Reading a nanobody interface with translation initiation factor IF-1

How does a protein grip a strand whose side chains alternate between charged and greasy? The strand's backbone offers hydrogen bonds, but a partner must also cover the hydrocarbon patches while accommodating the acids and bases beside them. This is the problem posed by our site on translation initiation factor IF-1 from Actinomycetota.

The target sequence is: MSEKEQKIEVDGEVVESYKSGMYRIVLDNGHEALGYTAGKMRRYRIKILIGDRIKLELSPYDLTRGRIVYRYRESDGNVAQPPV

The starting nanobody is: DVQLVESGGGLVNPGGSLRLSCAASGRTFSELTFGWFRQAPGKEREFVVAINANGFTFDAVSLEGRFTISRDNAKNTVYLQINSLRPEDTAVYYCASVRGPPNTIYVSRADYDYWGQGTLVTVSS

Predicted starting complex, target first:
């Protein structure tokens, strides 16, 4: 348990921002979760806006909330995709 | 570079089972995270299940535990066991891989760097 925890990373879109500093995220798998900023994101005062694409880090044991670990920018969105 | 080749697809009856294989070559197999995705006609490619280098697995909740991933590091092969097949499981199934932290599973298709050609599973209606 005190060793490195398993984690899930999933991309999503911010659809709502709360006064508590939490965000409602629609994940690429269709589910919703609450996101919060911590660590470097909070230290560098990275702003999260509605419509932003983000990467959420979840514990396998709590899929309802997670840490926002990356905010994508439009320049990042040109990454090649696998065939449809 | 990693090369992935899926096999084992075919026509099955509803309620049946099928095991897909993904033969991997190239970079060190034991260090990779593997995922299975599927694409039904007219739909986007969607996450099914993945396994990281630590052997931890994570599956899509909507699939009700009917899909199980496993890996055999000695054979450089990843498997997908599909049980209780339904017509809506009809899709092309893709194996994908990525190098990342050994404790991490990726759900988004954009996080996977290497992809197989896919193998078609058809469940009769």
């Amino acid at each position: 348990m005190s060793e490195k925890e398993q984690k899930i990373e999933v991309d999503g879109e911010v659809v709502e921002s709360y006064k508590s500093g939490m965000y409602r995220i629609v994940l690429d798998n269709g589910h919703e979760a609450l996101g919060y900023t911590a660590g470097k994101m909070r230290r560098y005062r990275i702003k999260i806006l509605i419509g932003d694409r983000i990467k959420l880090e979840l514990s396998p044991y709590d899929l309802t909330r997670g840490r926002i670990v990356y905010r994508y920018r439009e320049s990042d969105g040109n990454v090649a995709q696998p065939p449809v | 570079d990693v090369q992935l080749v899926e096999s084992g697809g075919g026509l099955v009856n509803p309620g049946g089972s099928l095991r897909l294989s993904c033969a991997a070559s190239g970079r060190t197999f034991s260090e990779l995270t593997f995922g299975w995705f599927r694409q039904a006609p007219g739909k986007e490619r969607e996450f099914v299940v993945a396994i990281n280098a630590n052997g931890f697995t994570f599956d899509a909740v909507s699939l009700e535990g009917r899909f199980t991933i496993s890996r055999d590091n000695a054979k450089n092969t990843v498997y997908l066991q599909i049980n209780s097949l339904r017509p809506e499981d009809t899709a092309v199934y893709y194996c994908a891989s990525v190098r990342g932290p050994p404790n991490t599973i990726y759900v988004s298709r954009a996080d996977y760097d290497y992809w197989g050609q896919g193998t078609l599973v058809t469940v009769s209606s």

Residues are numbered sequentially along each chain, without an antibody numbering scheme. All structures and outcomes here come from computation, and none has been measured by experiment.

In the starting model, the nanobody's CDR3 loop pairs backbone to backbone with the target's Lys7 and Glu9. CDR2 lies against the target's Gln6, Ile8, Pro60 and Leu63, and the framework meets its proline-rich tail. Each candidate carries mutations in the nanobody and is compared with the parent, meaning the best design so far.

Q: In CDR2, Phe56 rests against the target's Gln6 and Pro60. In CDR3, Ser108 nestles against the target's Asp11 and hydrogen-bonds to its backbone and to Asp28. Does p.Phe56Met/p.Ser108Asn undermine what the parent does well?

A: Yes, it is predicted to undermine it severely. The model cannot place this candidate on the target with confidence, so there are no new contacts to read. Losing a flat ring or enlarging the serine could each be costly, and the pair cannot tell us which.

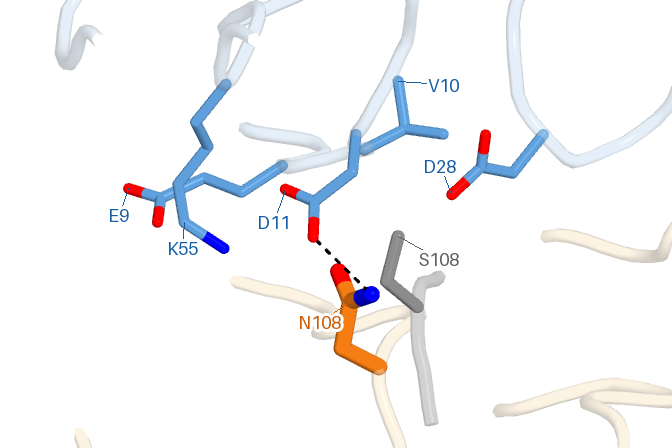
The p.Ser108Asn mutation near the target's Asp11 and Asp28, with the old side chain gray, the new one orange and target residues blue. Each close-up shows one of several predicted models, with close polar atoms joined by dashes; the text goes by what most predictions agree on, which may be fewer bonds.

Q: Phe58 in CDR2 covers the target's Ile8 and Leu63, while Ser108 bonds to Asp11 and Asp28. Is binding diminished in the p.Phe58Tyr/p.Ser108Val candidate?

A: Yes, predicted binding is greatly diminished, and no reliable arrangement emerges. Tyrosine brings a hydroxyl to a greasy patch, and valine removes one from a polar patch. Either mismatch might be responsible.

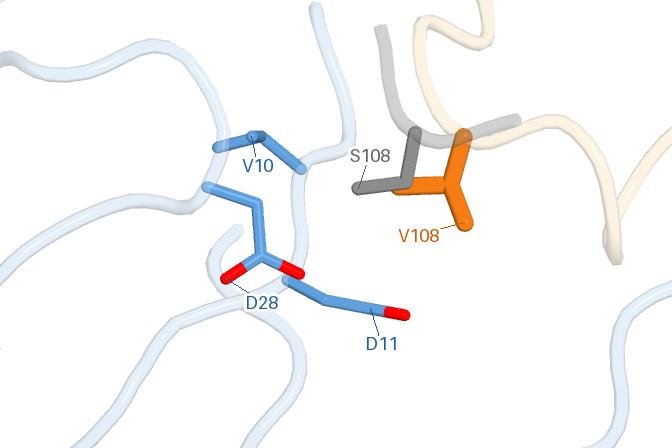
The p.Ser108Val mutation beside the target's Val10, Asp11 and Asp28.

Q: Val107 in CDR3 pairs its backbone with the target's Glu9 and leans its side chain on Val10. Is p.Val107Asp likely to be harmful to binding?

A: Yes, likely very harmful, with no dependable model of the complex. Aspartate probably fails because it puts a charge against hydrocarbon, on a strand that is already acidic.

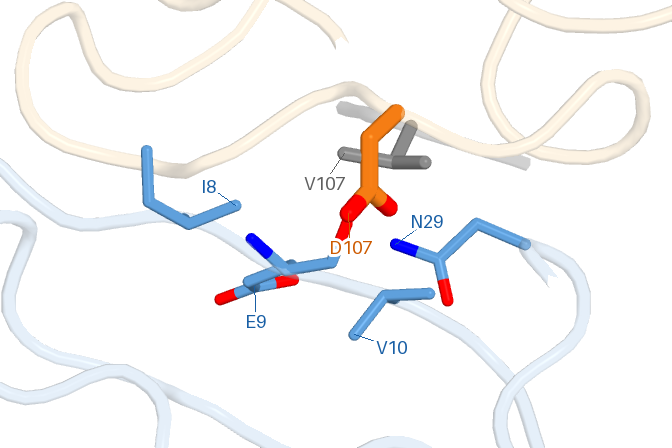
The p.Val107Asp mutation laid onto the parent's pose, near the target's Ile8, Glu9, Val10 and Asn29.

Q: Phe56 lies on the target's Gln6 and Pro60. Asp111 in CDR3 forms a salt bridge with the target's Lys55 but sits near the like charge of Asp11. Does p.Phe56Tyr/p.Asp111Glu undermine the parent's fit?

A: Yes, the prediction is far worse, and the docking becomes uncertain. Both mutations look conservative, yet one adds a polar group to a packing ring and the other extends a negative charge near an acid. Their effects cannot be separated here.

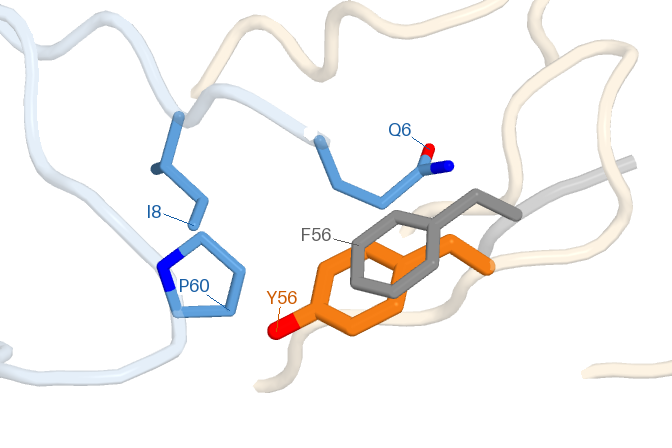
The p.Phe56Tyr mutation among the target's Gln6, Ile8 and Pro60.

Q: Asn103 in CDR3 hydrogen-bonds to the backbone of the target's Glu5, touches Gln6 and pairs backbones with Lys7. Is binding diminished in the p.Asn103Ser candidate?

A: Yes, it is computed to be plainly diminished. Serine keeps the Gln6 and Lys7 contacts, and the nanobody's Ile105 gains one with the target's Ile8, but the bond to Glu5 disappears. The shorter side chain apparently cannot reach as far as the amide does.

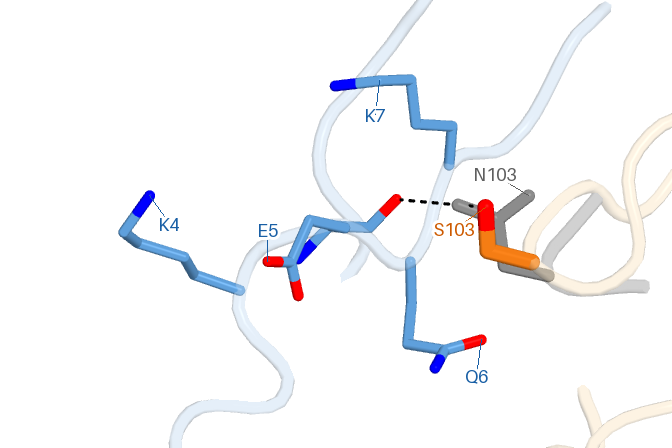
The p.Asn103Ser mutation alongside the target's Lys4, Glu5, Gln6 and Lys7.

Q: Phe56 and Asn103 both touch the target's Gln6, with the former also reaching Pro60 and the latter Glu5 and Lys7. Is p.Phe56Tyr/p.Asn103Leu likely to be harmful?

A: Yes, likely very harmful, and the model settles on no trustworthy placement. Leucine is about the size of asparagine, but its side chain cannot hydrogen-bond. Tyr56 has now appeared in two poor candidates, though never alone, so its share remains unknown.

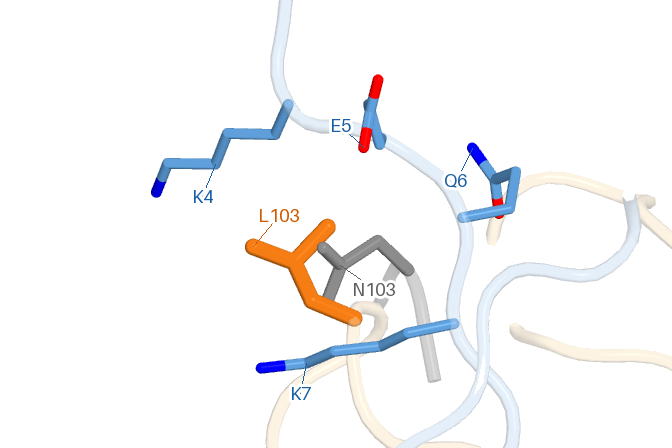
The p.Asn103Leu mutation laid onto the parent's pose, beside the target's Lys4 through Lys7.

Q: Ser108 sits between the target's Asp11 and Asp28, hydrogen-bonding to both. Does p.Ser108His, on its own, undermine what the parent does well?

A: Yes, the modelled loss is large, with no convincing bound arrangement. Histidine can donate a hydrogen bond, so that ability alone seems insufficient. Its ring is probably too big for the space that serine occupies.

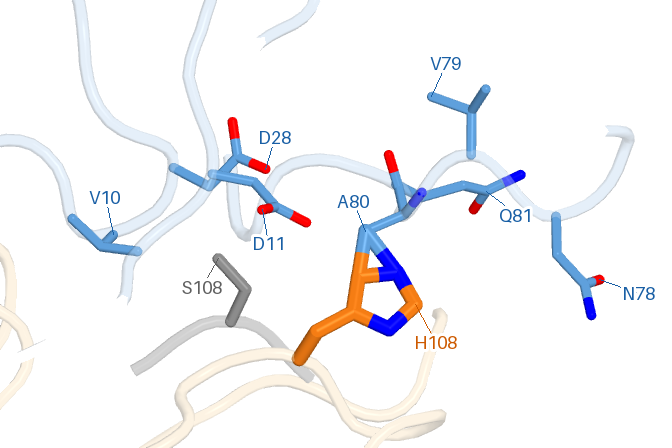
The p.Ser108His mutation with the target's Val10, Asp11, Asp28 and Asn78 through Gln81.

Q: Tyrosine shares a hydroxyl with Ser108, the partner of the target's Asp11 and Asp28. Is binding diminished in the p.Ser108Tyr candidate?

A: Yes, it is expected to fall sharply, and again the complex cannot be modelled reliably. Tyrosine carries its hydroxyl at the far end of a ring, whereas this spot seems to need one close to the backbone.

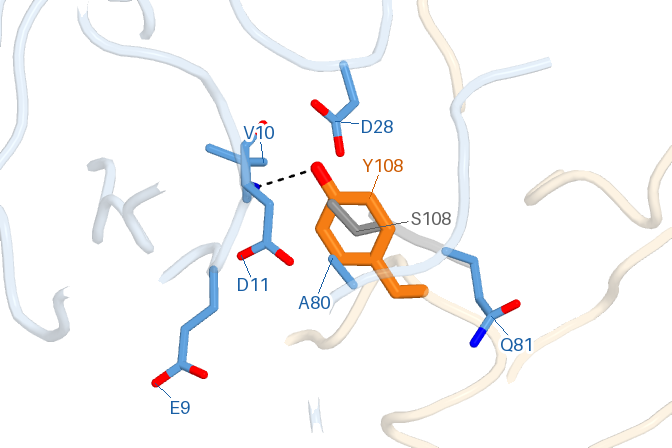
The p.Ser108Tyr mutation with the target's Glu9, Val10, Asp11, Asp28, Ala80 and Gln81.

Q: Tyr106 in CDR3 lies against the target's Glu9. Is p.Tyr106Asp likely to be harmful?

A: Yes, likely very harmful, leaving the nanobody's position in doubt. An aromatic ring can shelter the hydrocarbon stem of a glutamate. Aspartate gives up that cover and presumably repels the carboxylate as well.

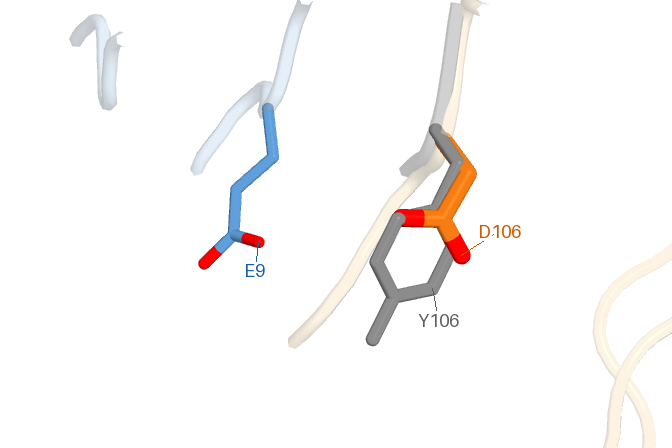
The p.Tyr106Asp mutation laid onto the parent's pose, next to the target's Glu9.

Q: Ile105 in CDR3 makes backbone hydrogen bonds with the target's Lys7 and Glu9. Does p.Ile105Val undermine what the parent does well?

A: No, it is predicted to build on it, and this candidate becomes the parent. Valine preserves the backbone pairing and also nestles against the target's Ile8. Both side chains branch at the beta carbon, which suits a strand, but the smaller one may let the surfaces settle together more neatly.

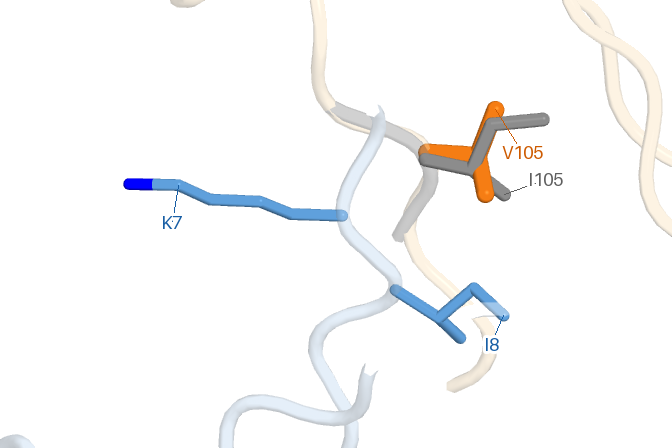
The p.Ile105Val mutation by the target's Lys7 and Ile8.

Q: Ala110 in CDR3 only grazes the target's Ala80, while Asp111 bridges to Lys55 and lies near Asp11. Is binding diminished in the p.Ala110Gly/p.Asp111Ser candidate?

A: No, predicted binding is enhanced, and both mutations join Val105 in the new parent. Gly110 still just brushes Ala80, and Ser111 has only faint contact with Asp11 and Lys55. Relief from charge repulsion may outweigh the lost salt bridge, or glycine may ease the loop's shape. Neither mutation can claim the credit alone.

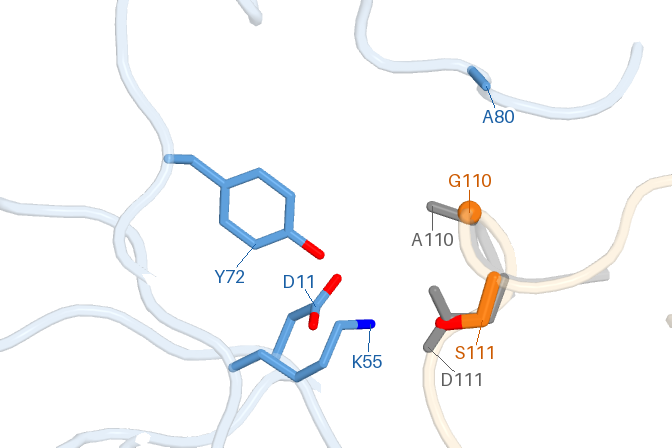
The p.Ala110Gly/p.Asp111Ser mutations near the target's Asp11, Lys55, Tyr72 and Ala80.

Q: Val105 pairs with the target's Lys7 and Glu9 and touches Ile8. With Gly110 and Ser111 now present, is the reversal p.Val105Ile likely to be harmful?

A: Yes, likely very harmful. The backbone bonds survive, but position 105 loses its contact with Ile8. So does the nanobody's Phe56, which reaches Ile8 in this parent, and framework Arg45 loses its bond to the backbone of the target's Pro83. One extra carbon seems to shift the fit well beyond its own neighbourhood.

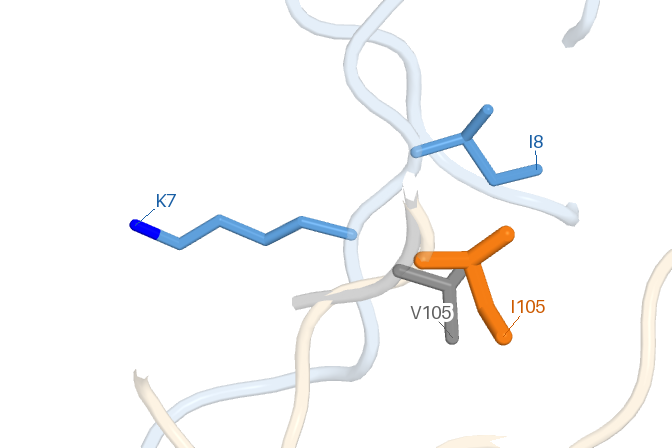
The p.Val105Ile mutation by the target's Lys7 and Ile8.

Q: Ser108 still bonds to the backbone of the target's Asp11 and to Asp28. Does p.Ser108Glu undermine the parent's hold?

A: Yes, heavily, according to the prediction. Glutamate still touches Asp11 and bonds to its backbone, but the Asp28 bond is gone and the new negative charge sits near both aspartates. Repulsion probably compounds the cost of a longer side chain.

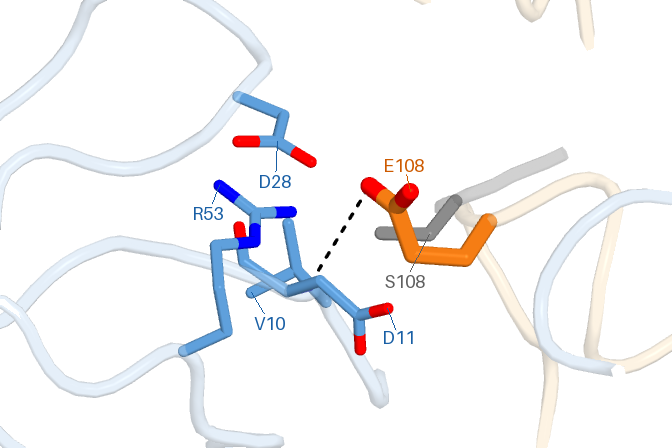
The p.Ser108Glu mutation among the target's Val10, Asp11, Asp28 and Arg53.

Q: Val107 pairs with the target's Glu9 and rests on Val10. Is binding diminished in the p.Val107Met candidate?

A: No, predicted binding is about the same, and the parent stays. Methionine keeps both contacts and extends to the target's Ile8 and Asn29, while the nanobody's Phe56 loses touch with Ile8. The gains and loss may cancel. Taken with the aspartate result, this suggests that nonpolar character matters more here than exact shape.

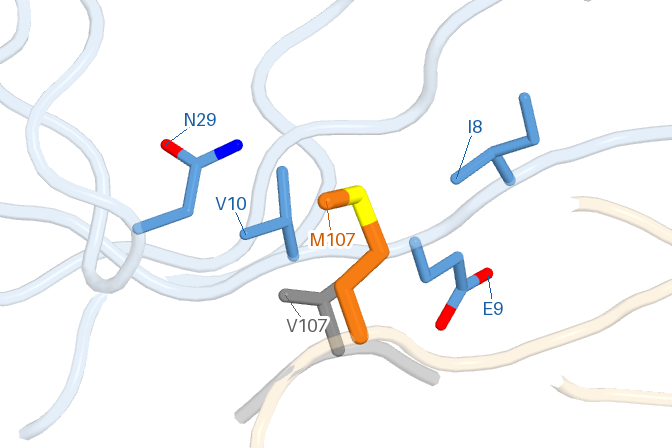
The p.Val107Met mutation among the target's Ile8, Glu9, Val10 and Asn29.

Q: Phe58 spans the target's Ile8 and Leu63, and Val105 touches Ile8 while pairing with Lys7 and Glu9. Is p.Phe58Leu/p.Val105Thr likely to be harmful?

A: Yes, likely very harmful. Leu58 keeps Ile8 but misses Leu63. Thr105 keeps the backbone bonds but loses Ile8, as does the nanobody's Phe56. A smaller side chain and a more polar one together appear to loosen the hydrophobic cluster, in proportions we cannot assign.

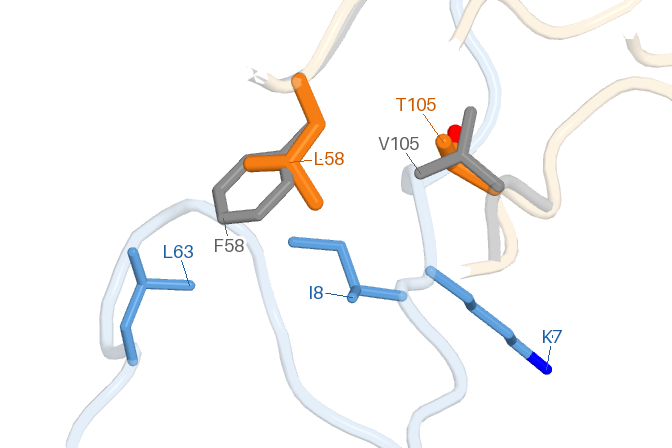
The p.Phe58Leu/p.Val105Thr mutations with the target's Lys7, Ile8 and Leu63.

Q: Ser108 fits against the target's Asp11 and hydrogen-bonds there and at Asp28. Does the compact p.Ser108Pro undermine what the parent does well?

A: Yes, the computed setback is large. Proline touches the target's Val10 and Asp11 but makes neither hydrogen bond. The nanobody's Phe58 also parts from the target's Leu63, and its Arg109 from Pro82. With no hydroxyl or backbone NH to donate, proline suggests that compactness is not enough, and its rigid ring may also distort the loop.

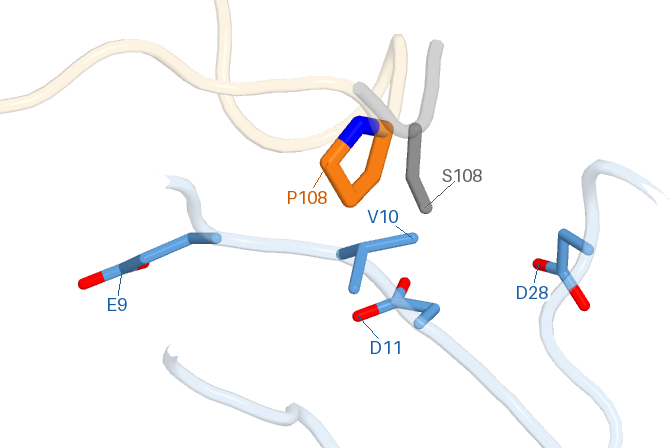
The p.Ser108Pro mutation beside the target's Glu9, Val10, Asp11 and Asp28.

Q: In this parent, Phe56 covers the target's Gln6, Ile8 and Pro60. Is binding diminished in the p.Phe56Ser candidate?

A: Yes, predicted binding is greatly diminished. Serine retains only Gln6. The nanobody's Thr57 gains a backbone hydrogen bond to Gln6, but its Asn52 loses a bond to that residue and its Asn103 no longer rests on it. The ring seems both to cover a nonpolar patch and to help position Gln6 for its neighbours.

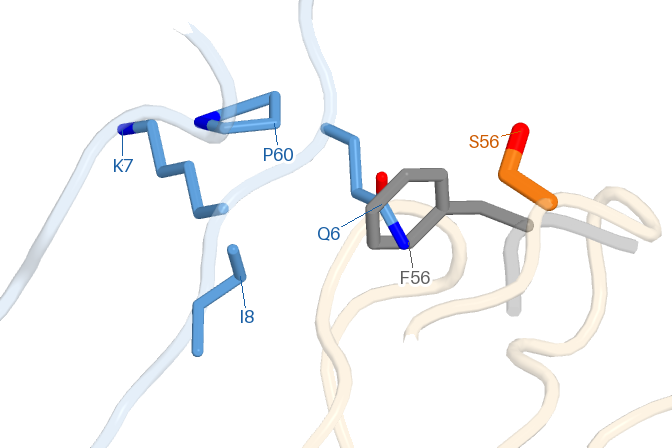
The p.Phe56Ser mutation near the target's Gln6, Lys7, Ile8 and Pro60.

The best design overall carries p.Ile105Val/p.Ala110Gly/p.Asp111Ser. It is predicted to bind far better than the starting nanobody, although confidence in its modelled interface is only moderate.

Its sequence is: DVQLVESGGGLVNPGGSLRLSCAASGRTFSELTFGWFRQAPGKEREFVVAINANGFTFDAVSLEGRFTISRDNAKNTVYLQINSLRPEDTAVYYCASVRGPPNTVYVSRGSYDYWGQGTLVTVSS

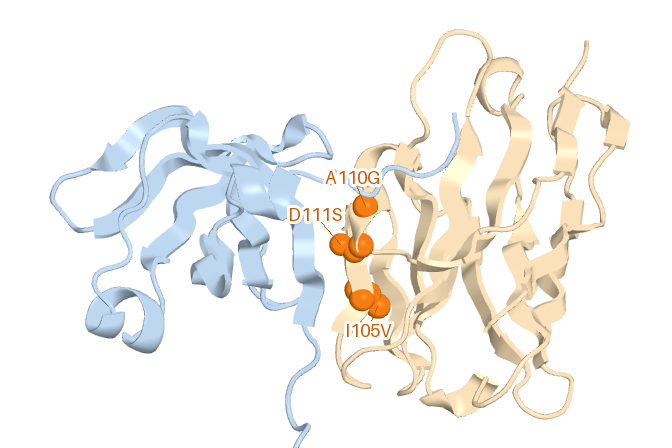
The whole final complex, with the target pale blue, the nanobody pale orange and the side chains that differ from the start shown as orange spheres.

What, then, does this target want? The predictions favor a CDR3 that pairs with the target's Lys7 and Glu9 through the backbones of positions 103, 105 and 107. Along that stretch they favor asparagine at 103 to reach the target's Glu5, valine at 105 against Ile8, tyrosine at 106 over Glu9, and a nonpolar residue such as valine or methionine at 107 against Val10. At 108 they favor serine, whose short reach and hydroxyl appear to suit the target's Asp11 and Asp28. Glycine at 110 and serine at 111 are favored as a pair, even at the price of a salt bridge.

In CDR2, the models favor keeping Phe56 and Phe58 over the target's Ile8, Pro60 and Leu63, with the clearer evidence at 56. The nanobody's Asn52 bonds to the target's Gln6, and its Arg45, Arg109 and Trp115 hold the target's tail, but none of these is tested by mutation. The predictions argue against acids at 106, 107 and 108, against bulk or proline at 108, and against changes that loosen the packing around the target's Ile8.